The target is a secretion system C-terminal sorting domain-containing protein from Cecembia lonarensis, possibly only part of the full protein. Its binding site spanned strands and loops and was approached by a 76-residue, three-helix minibinder. All structures and outcomes here were computed, not measured, so every binding effect is a prediction.

Target sequence: MVYQDGSNLLSSIVAIKVLERPEPIITLGYVLKENQNSHLNSVQLDVNFKHLKTPVQQVAFYVNDVFLGSSNSFPFTYIWDYVLPGSYRVKAIATDDFGGELVSDYIMVEIDQPNATQEEQGPLLINYSIGPNPTLDYLNLLFDSLESGWDIEVDIIGMSGDQAESYRTIMIGNEVTLDLGHLRPGSYLIYLKGSQKQFPVKRFVKR

Starting binder: QDFSEEQREAMIQLLIYLANQARRQGIDFSRREVEAILRYLRAFFRDDTISPERKEQIFTQNLALIVASRRRRRRQ

In silico complex, binder last:
Amino acid sequence: MVYQDGSNLLSSIVAIKVLERPEPIITLGYVLKENQNSHLNSVQLDVNFKHLKTPVQQVAFYVNDVFLGSSNSFPFTYIWDYVLPGSYRVKAIATDDFGGELVSDYIMVEIDQPNATQEEQGPLLINYSIGPNPTLDYLNLLFDSLESGWDIEVDIIGMSGDQAESYRTIMIGNEVTLDLGHLRPGSYLIYLKGSQKQFPVKRFVKR
Amino acid sequence: QDFSEEQREAMIQLLIYLANQARRQGIDFSRREVEAILRYLRAFFRDDTISPERKEQIFTQNLALIVASRRRRRRQ
């Protein structure tokens, strides 16, 4: 090296490079499991650490930014049992005894979910009213802005879960009448679907 | 086994709540989603390895998590 010509050699030598240690990292992962008794979905949440400067005392887990639970001992695993079908955004926060926190990236956990591509366009929402409720034999549906002649698929689901019907009907004007005379008395959900249309789920009582 | 009156009421409240949250966000339930939730509820309430108090706690927590998921989709 030749720095004898008036180059700023002392500046270069005095410019000491401060070596920084790598930042601590927490990595969140999961394993899908099954509850042994119910056969419902269970999620084992695991964490991995790199470059820790202090011992971790607790890892708290958050699902959709709501506190799920925590683990206070190595390996800081948490069993999230009886998981409802859904799409979940999960993160972990590790803490030490000195108020230090280490936050993971989010991960996505999908339980019995349909293809997410369908959500990009969003279906057209059509409001409607139902009556009478309670009903005896006939239930009338009155739609706010649907033209006549459209096919509508009607699903009627008993709240006990053991009675469900599906049939197609064609609207006359902005309303349709359902013959429910064969349904047992009870509470029912009505679910409507049309091509590229969504409808609110409603409950009615059958007498 | 048939559900208790309390369990059946909890199922009704859940489905109505989810339907109302979806309506406020311009989202409806799919048939597949309703069927999946009903299967869950039957299996969950038949599980006899957990106390009724623990079941209520788990159910309430899991409901809050799924409701938060629906709100997040709306904010886009």

Initially, helices 2 and 3 lay against target Leu40 and the stretch from Trp80 to Arg89. Helix 1 and the start of helix 2 reached another patch, including target Ile157, Met159, Tyr191 and Arg203. Each mutant was compared with the parent sequence, the best design up to that point.

## Mutant 1

Ala19Ile+Ala36Leu+Leu38Gln produced looser predicted binding than the parent sequence. Ala19 (helix 1) had rested on target Val201; in helix 2, Ala36 had met target Pro85 and Leu38 had grazed target Ile157. Larger side chains may have crowded the alanine sites, but no reliable complex emerged to test this.

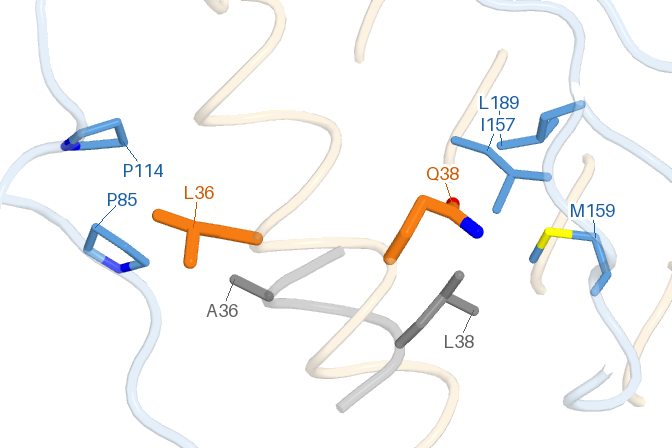
Leu38Gln and Ala36Leu with target Pro85, Ile157 and Met159, showing old side chains in gray, new ones in orange and target residues in blue. In every panel, a dashed line is a polar contact in that particular model; the text counts only contacts that most of the models share.

## Mutant 2

Asp28Tyr+Phe44Ile+Ile58Arg was predicted to be unfavorable for binding. Loop residue Asp28 had only brushed the target, whereas Phe44 (helix 2) and Ile58 (helix 3) had both pressed against target Tyr82. The mutant's placement was uncertain; removing a ring and adding a charge plausibly disrupted that nonpolar cluster.

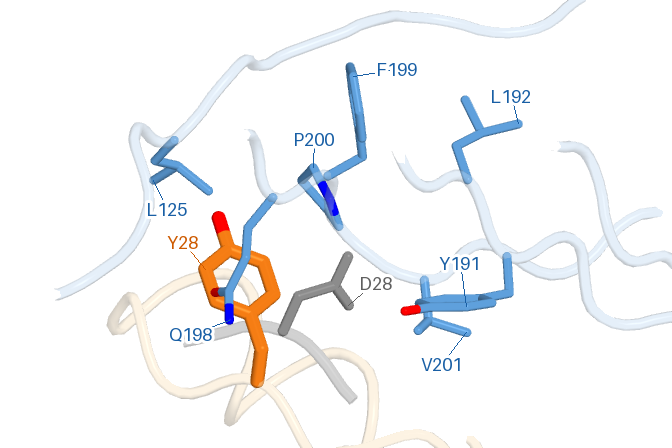
Asp28Tyr overlaid on the earlier pose, with target Tyr191 and Gln198.

## Mutant 3

Given Ser30Ile+Asp47Tyr+Arg72Asn, the model expected diminished binding. Among the loop residues, Ser30 had skimmed target Tyr191 and Asp47 had hydrogen-bonded to target Tyr82. Arg72 (helix 3) had lain against target Arg89. No dependable pose was found, and losing the Asp47 carboxylate was one possible cause.

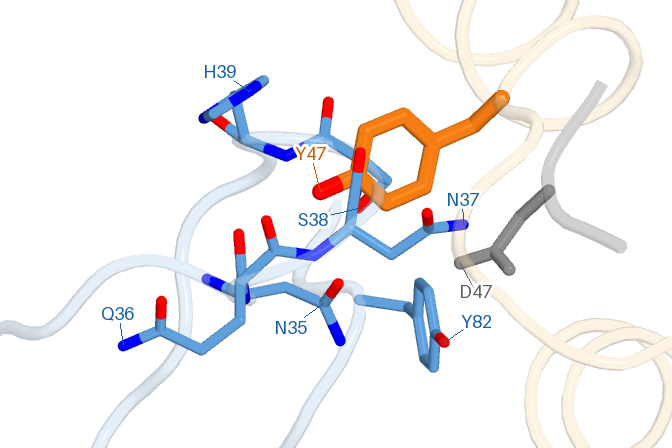
Asp47Tyr overlaid on the earlier pose, with target Asn37, Ser38 and Tyr82.

## Mutant 4

Ile66Leu was classed as strongly affinity-enhancing in the prediction. This helix 3 residue had contacted target Tyr88, and leucine also reached target Leu84. Branching farther from the backbone probably fitted this hydrophobic surface better, and leucine also favors helices. The mutant became the parent sequence.

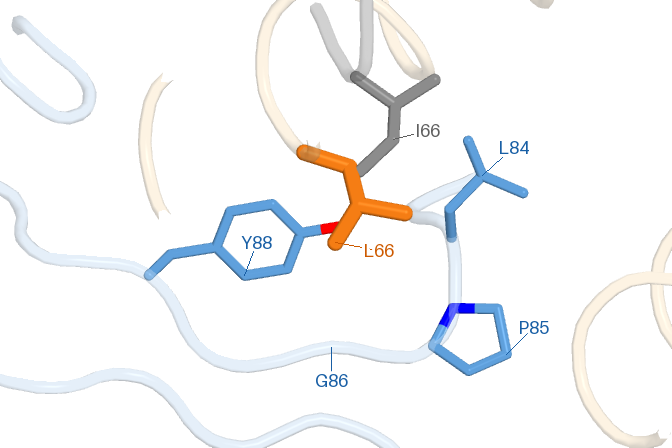
Ile66Leu with target Leu84 and Tyr88.

## Mutant 5

Relative to the parent sequence, Arg23Glu+Tyr40Ser+Arg72Ile gave looser modeled binding. Binder Tyr40 (helix 2) had covered target Leu40 and Tyr82 through Pro85; serine retained only Pro85. Position 23 (helix 1) lost its hydrogen bonds, including that to target Tyr191, and Ile72 met target Asn64 in a shifted pose. The missing ring probably contributed.

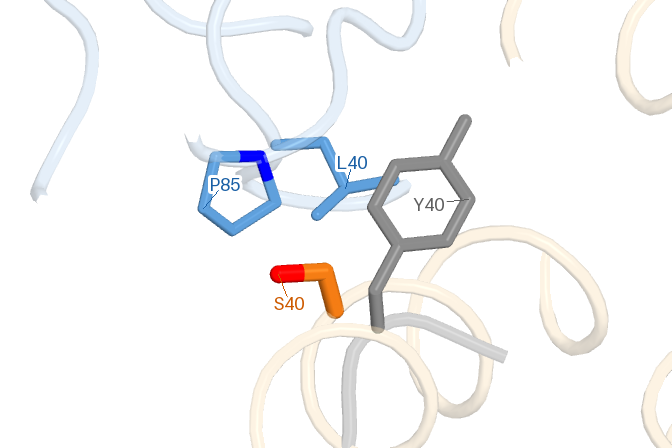
Tyr40Ser with target Leu40 and Pro85, the old binder overlaid on the new pose.

## Mutant 6

Asn62Asp was evaluated as highly unfavorable for predicted binding. Asn62 (helix 3) had hydrogen-bonded to target Trp80 and the backbone of target Asp81 and Tyr82. The mutant could not be placed reliably. Aspartate has nearly the same shape, so the lost amide donor and added negative charge were the likely causes.

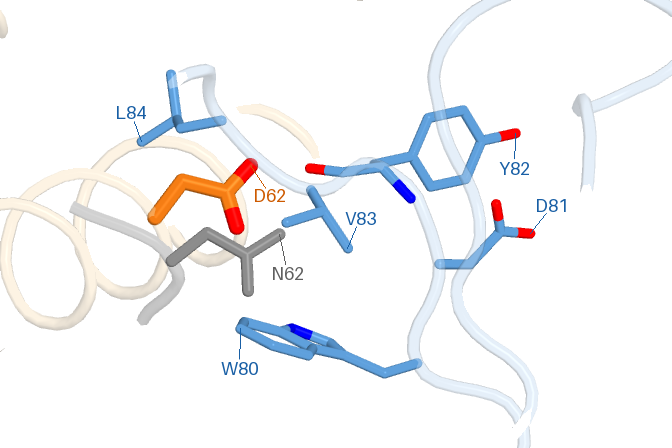
Asn62Asp overlaid on the earlier pose, with target Trp80, Asp81 and Tyr82.

## Mutant 7

With Gln76Arg, binding was expected to be essentially unaltered. Neither side chain at the binder's C-terminus made lasting contact with the target. A hydrogen bond between binder Glu33 and target Gln113 disappeared without evident cost, and the parent sequence was retained.

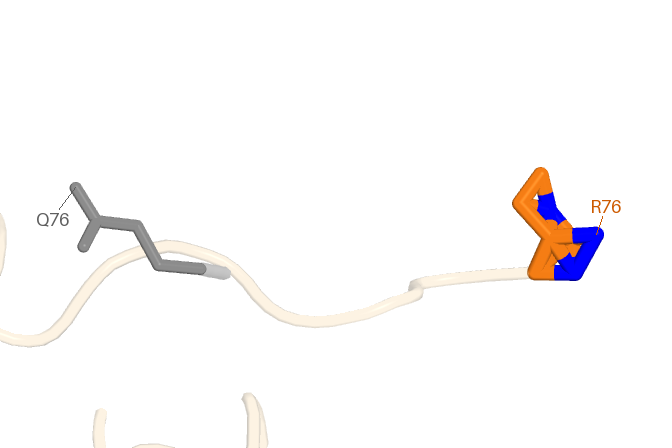
Gln76Arg, the old binder overlaid on the new pose, with no target residue close enough to draw.

## Mutant 8

Arg42His was predicted to be affinity-neutral and was not kept. This helix 2 position exchanged target Ser160 for Tyr191 as the pose shifted. Helix 1 lost a salt bridge to target Arg203 and gained one to target Glu153, suggesting that contacts on this patch were interchangeable.

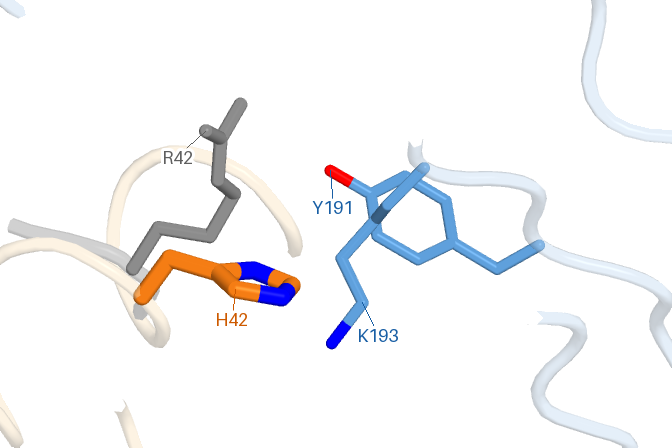
Arg42His with target Tyr191 and Lys193, the old binder overlaid on the new pose.

## Mutant 9

Arg24Pro+Tyr40Leu+Arg74Ile produced much looser computed binding than the parent sequence. Leucine at binder position 40 kept target Leu40 and Tyr82 but lost Val83 through Pro85, and the pose shifted. Pro24 gave up target Leu125 and may have distorted helix 1, while position 74 (helix 3) stayed clear of the target. Reduced coverage and helix strain could both have contributed.

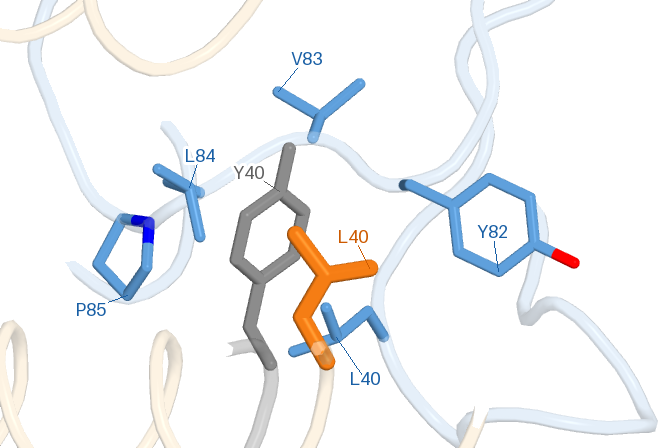
Tyr40Leu with target Leu40, Tyr82, Leu84 and Pro85.

## Mutant 10

The predicted effect of Asp28Glu on binding was neutral, and it was not adopted. Asp28 had hydrogen-bonded to target Tyr191 while sitting near the like-charged target Glu119. Glutamate made no persistent contact, so either these interactions mattered little or their losses offset each other.

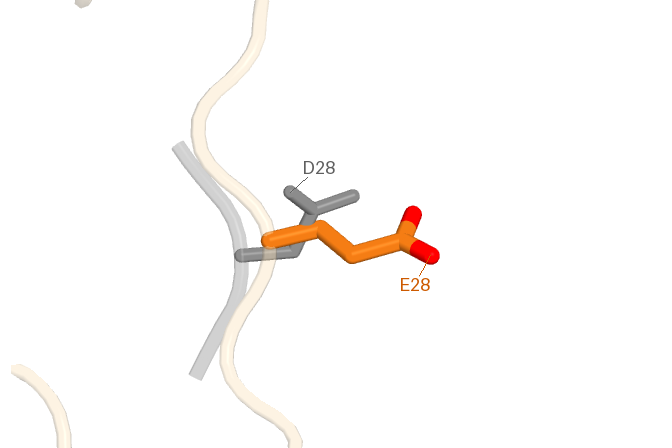
Asp28Glu, the old binder overlaid on the new pose, with no target residue in drawing range.

## Mutant 11

Given Leu63Asp, the model expected greatly diminished binding. Leu63 (helix 3) had rested against target Leu84, and the mutant yielded no trustworthy complex. A carboxylate is costly to strip of water and probably suited this hydrophobic contact poorly.

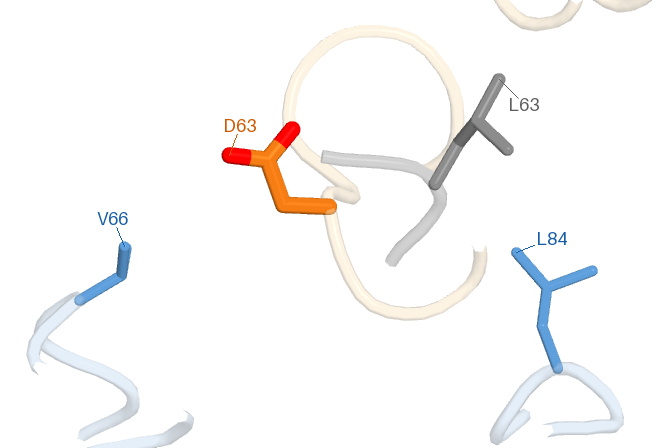
Leu63Asp overlaid on the earlier pose, with target Val66 and Leu84.

## Mutant 12

Arg23Met+Glu35Tyr+Gln76Trp was classed as affinity-reducing by the model. Arg23 had hydrogen-bonded to target Tyr191 and the backbone of target Leu192 and Phe199, which methionine could not reproduce. Glu35 (helix 2) had made only glancing contact. In the shifted pose, none of the new side chains engaged the target, so the lost Arg23 bonds were a plausible cause.

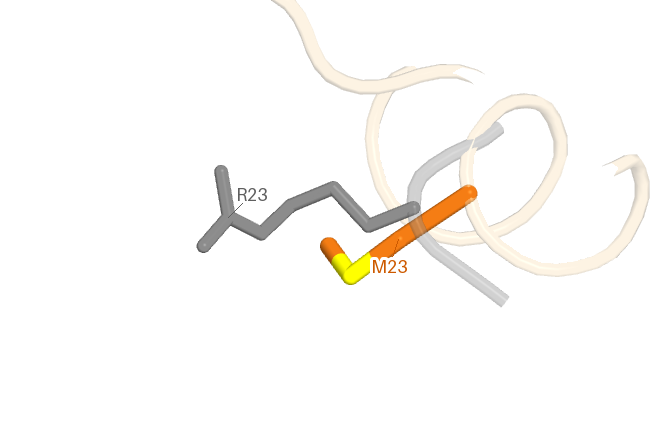
Arg23Met, the old binder overlaid on the new pose, with no target residue near enough to show.

## Mutant 13

Glu35Tyr+Ile37Leu+Leu38Met, all in helix 2, gave looser predicted binding than the parent sequence. The pose moved, Tyr35 found no partner, and Leu37 only grazed target Leu84, much as isoleucine had. Met38 lost leucine's contacts with target Met159 and Leu189. These changes did not single out a cause.

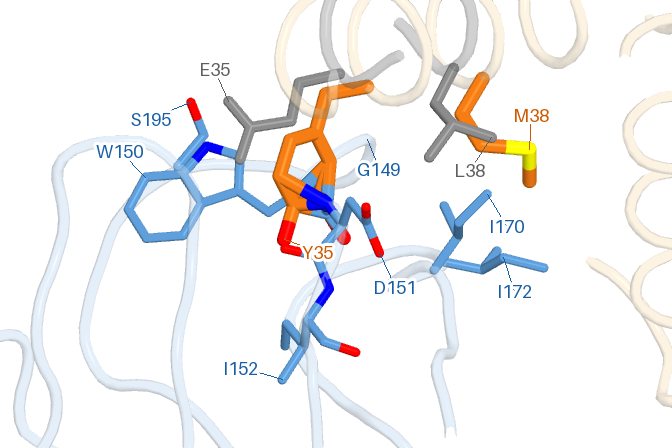
Glu35Tyr and Leu38Met with target Trp150, Ile152 and Ile170, the old binder overlaid on the new pose.

## Mutant 14

Leu38Arg+Arg39Leu+Ala64Arg was judged favorable for predicted binding. In a shifted pose, Leu39 (helix 2) gained a nonpolar contact with target Pro114, which may have helped. Arg64 (helix 3) remained unengaged. Arg38 and helix 1 lost contacts with target Met159 and Leu189, suggesting that these were dispensable. All three edits entered the parent sequence.

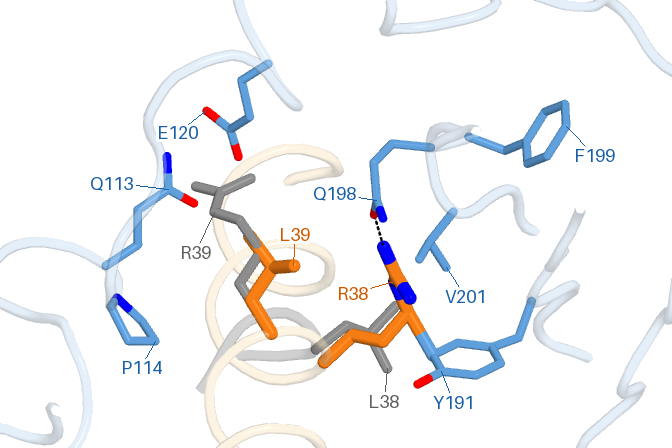
Leu38Arg and Arg39Leu with target Gln113, Pro114 and Tyr191, the old binder overlaid on the new pose.

## Mutant 15

With Arg32Lys+Tyr40Val+Leu66Val, binding was expected to be sharply diminished. Arg32 (helix 2) had been free of the target, but binder Tyr40 and Leu66 had both contacted target Leu84 and nearby residues. No reliable pose remained. The short, beta-branched valines probably left both sites underfilled.

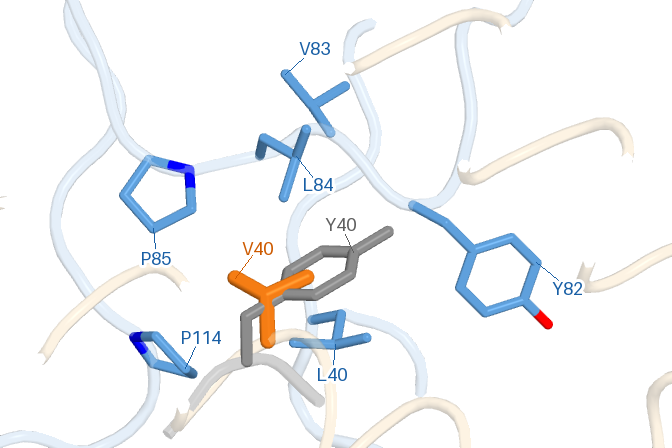
Tyr40Val overlaid on the earlier pose, with target Leu40, Tyr82, Leu84 and Pro85.

## Mutant 16

Ala43Phe+Ser69Gly+Arg73Ala was predicted to be affinity-enhancing. Ala43 (helix 2) had touched only target Leu40, whereas phenylalanine also reached target His39 and Pro114 as the pose adjusted. In helix 3, Gly69 largely withdrew from target Asn64, and position 73 stayed unengaged. The added aromatic surface was the likeliest contributor, though it was not tested alone. This mutant became the parent sequence.

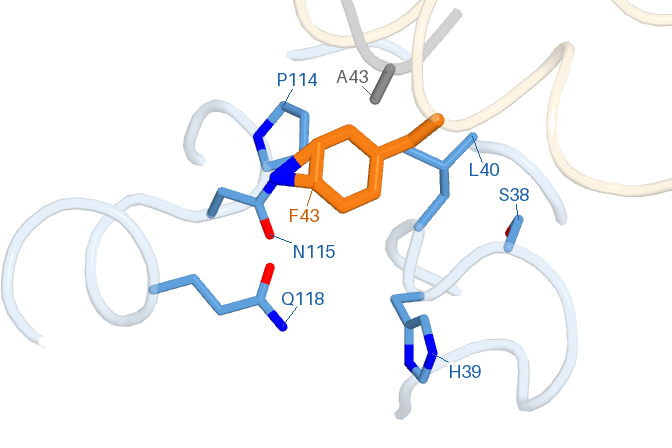
Ala43Phe with target His39, Leu40 and Pro114.

## Mutant 17

Ile16Arg+Val34Ile+Tyr40Phe produced modeled binding about equivalent to that of the parent sequence, which was retained. Positions 16 (helix 1) and 34 (helix 2) had no stable target contact before or after. Binder Phe40 preserved tyrosine's packing but lost its hydrogen bond to the target Tyr82 backbone, suggesting that the ring mattered more than the hydroxyl.

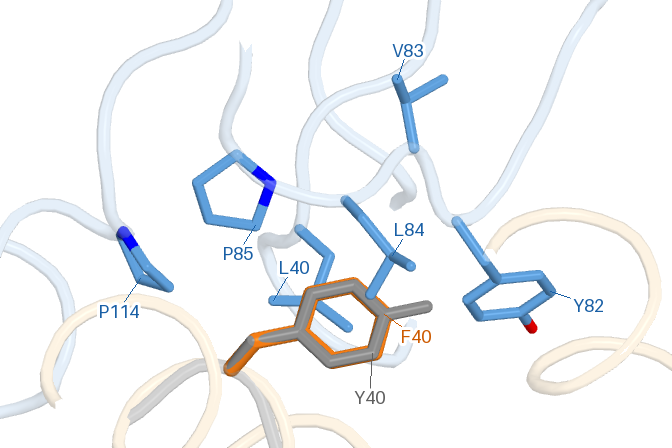
Tyr40Phe with target Leu40, Tyr82 and Pro114, the old binder overlaid on the new pose.

## Mutant 18

Ala19Leu+Tyr40Phe+Arg72Gln was evaluated as highly unfavorable for predicted binding. The pose shifted, and binder Phe40 lost target Pro114 as well as the backbone hydrogen bond. Gln72 left target Arg89 and hydrogen-bonded to target Asn64 and Asp65, while position 19 stayed off the target. Because Tyr40Phe had been tolerated in mutant 17, the other edits or their combination with it were probably responsible.

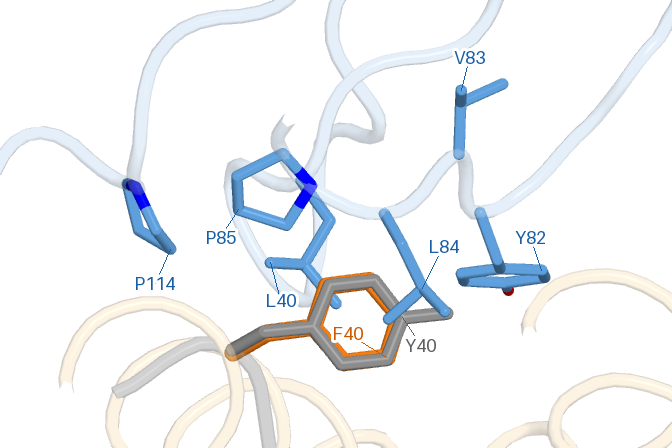
Tyr40Phe with target Tyr82, Leu84 and Pro85, the old binder overlaid on the new pose.

## Best design and target preferences

The best design was mutant 16, carrying Leu38Arg+Arg39Leu+Ala43Phe+Ala64Arg+Ile66Leu+Ser69Gly+Arg73Ala. Its predicted binding was far better than that of the starting binder, and its interface was modeled with confidence.

Final binder: QDFSEEQREAMIQLLIYLANQARRQGIDFSRREVEAIRLYLRFFFRDDTISPERKEQIFTQNLRLLVAGRRRARRQ

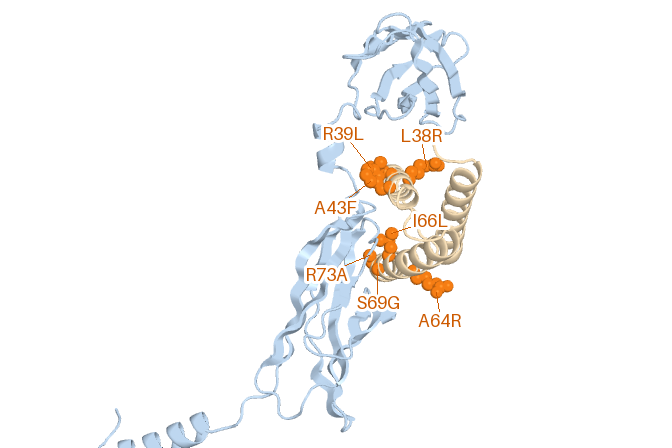
The final complex, with the target in pale blue, the binder in pale orange and side chains differing from the start as orange spheres.

The predictions favored an interface carried by helices 2 and 3 and their connecting loop, centered on target Leu40, Tyr82, Leu84 and Pro85; helix 1 no longer contributed steady contacts. The clearest binder preferences, from single edits, were leucine at 63 and 66 against target Leu84 and a neutral asparagine at 62 beside target Trp80 and the adjoining backbone.

Combined edits supported an aromatic ring at binder position 40, with Leu39 and Phe43 extending the nonpolar surface toward target Pro114. Binder Phe44, Ile58 and the hydrogen-bonding Asp47 surrounded target Tyr82, and binder Leu65 covered target Val63, Val66 and Trp80, although none was tested alone.

The predictions argued against aspartate at binder positions 62 or 63, beta-branched residues at 66, and smaller, nonaromatic residues at 40. Replacing binder Arg72 also warranted caution: despite its proximity to the like-charged target Arg89, every combination that removed it had weaker predicted binding.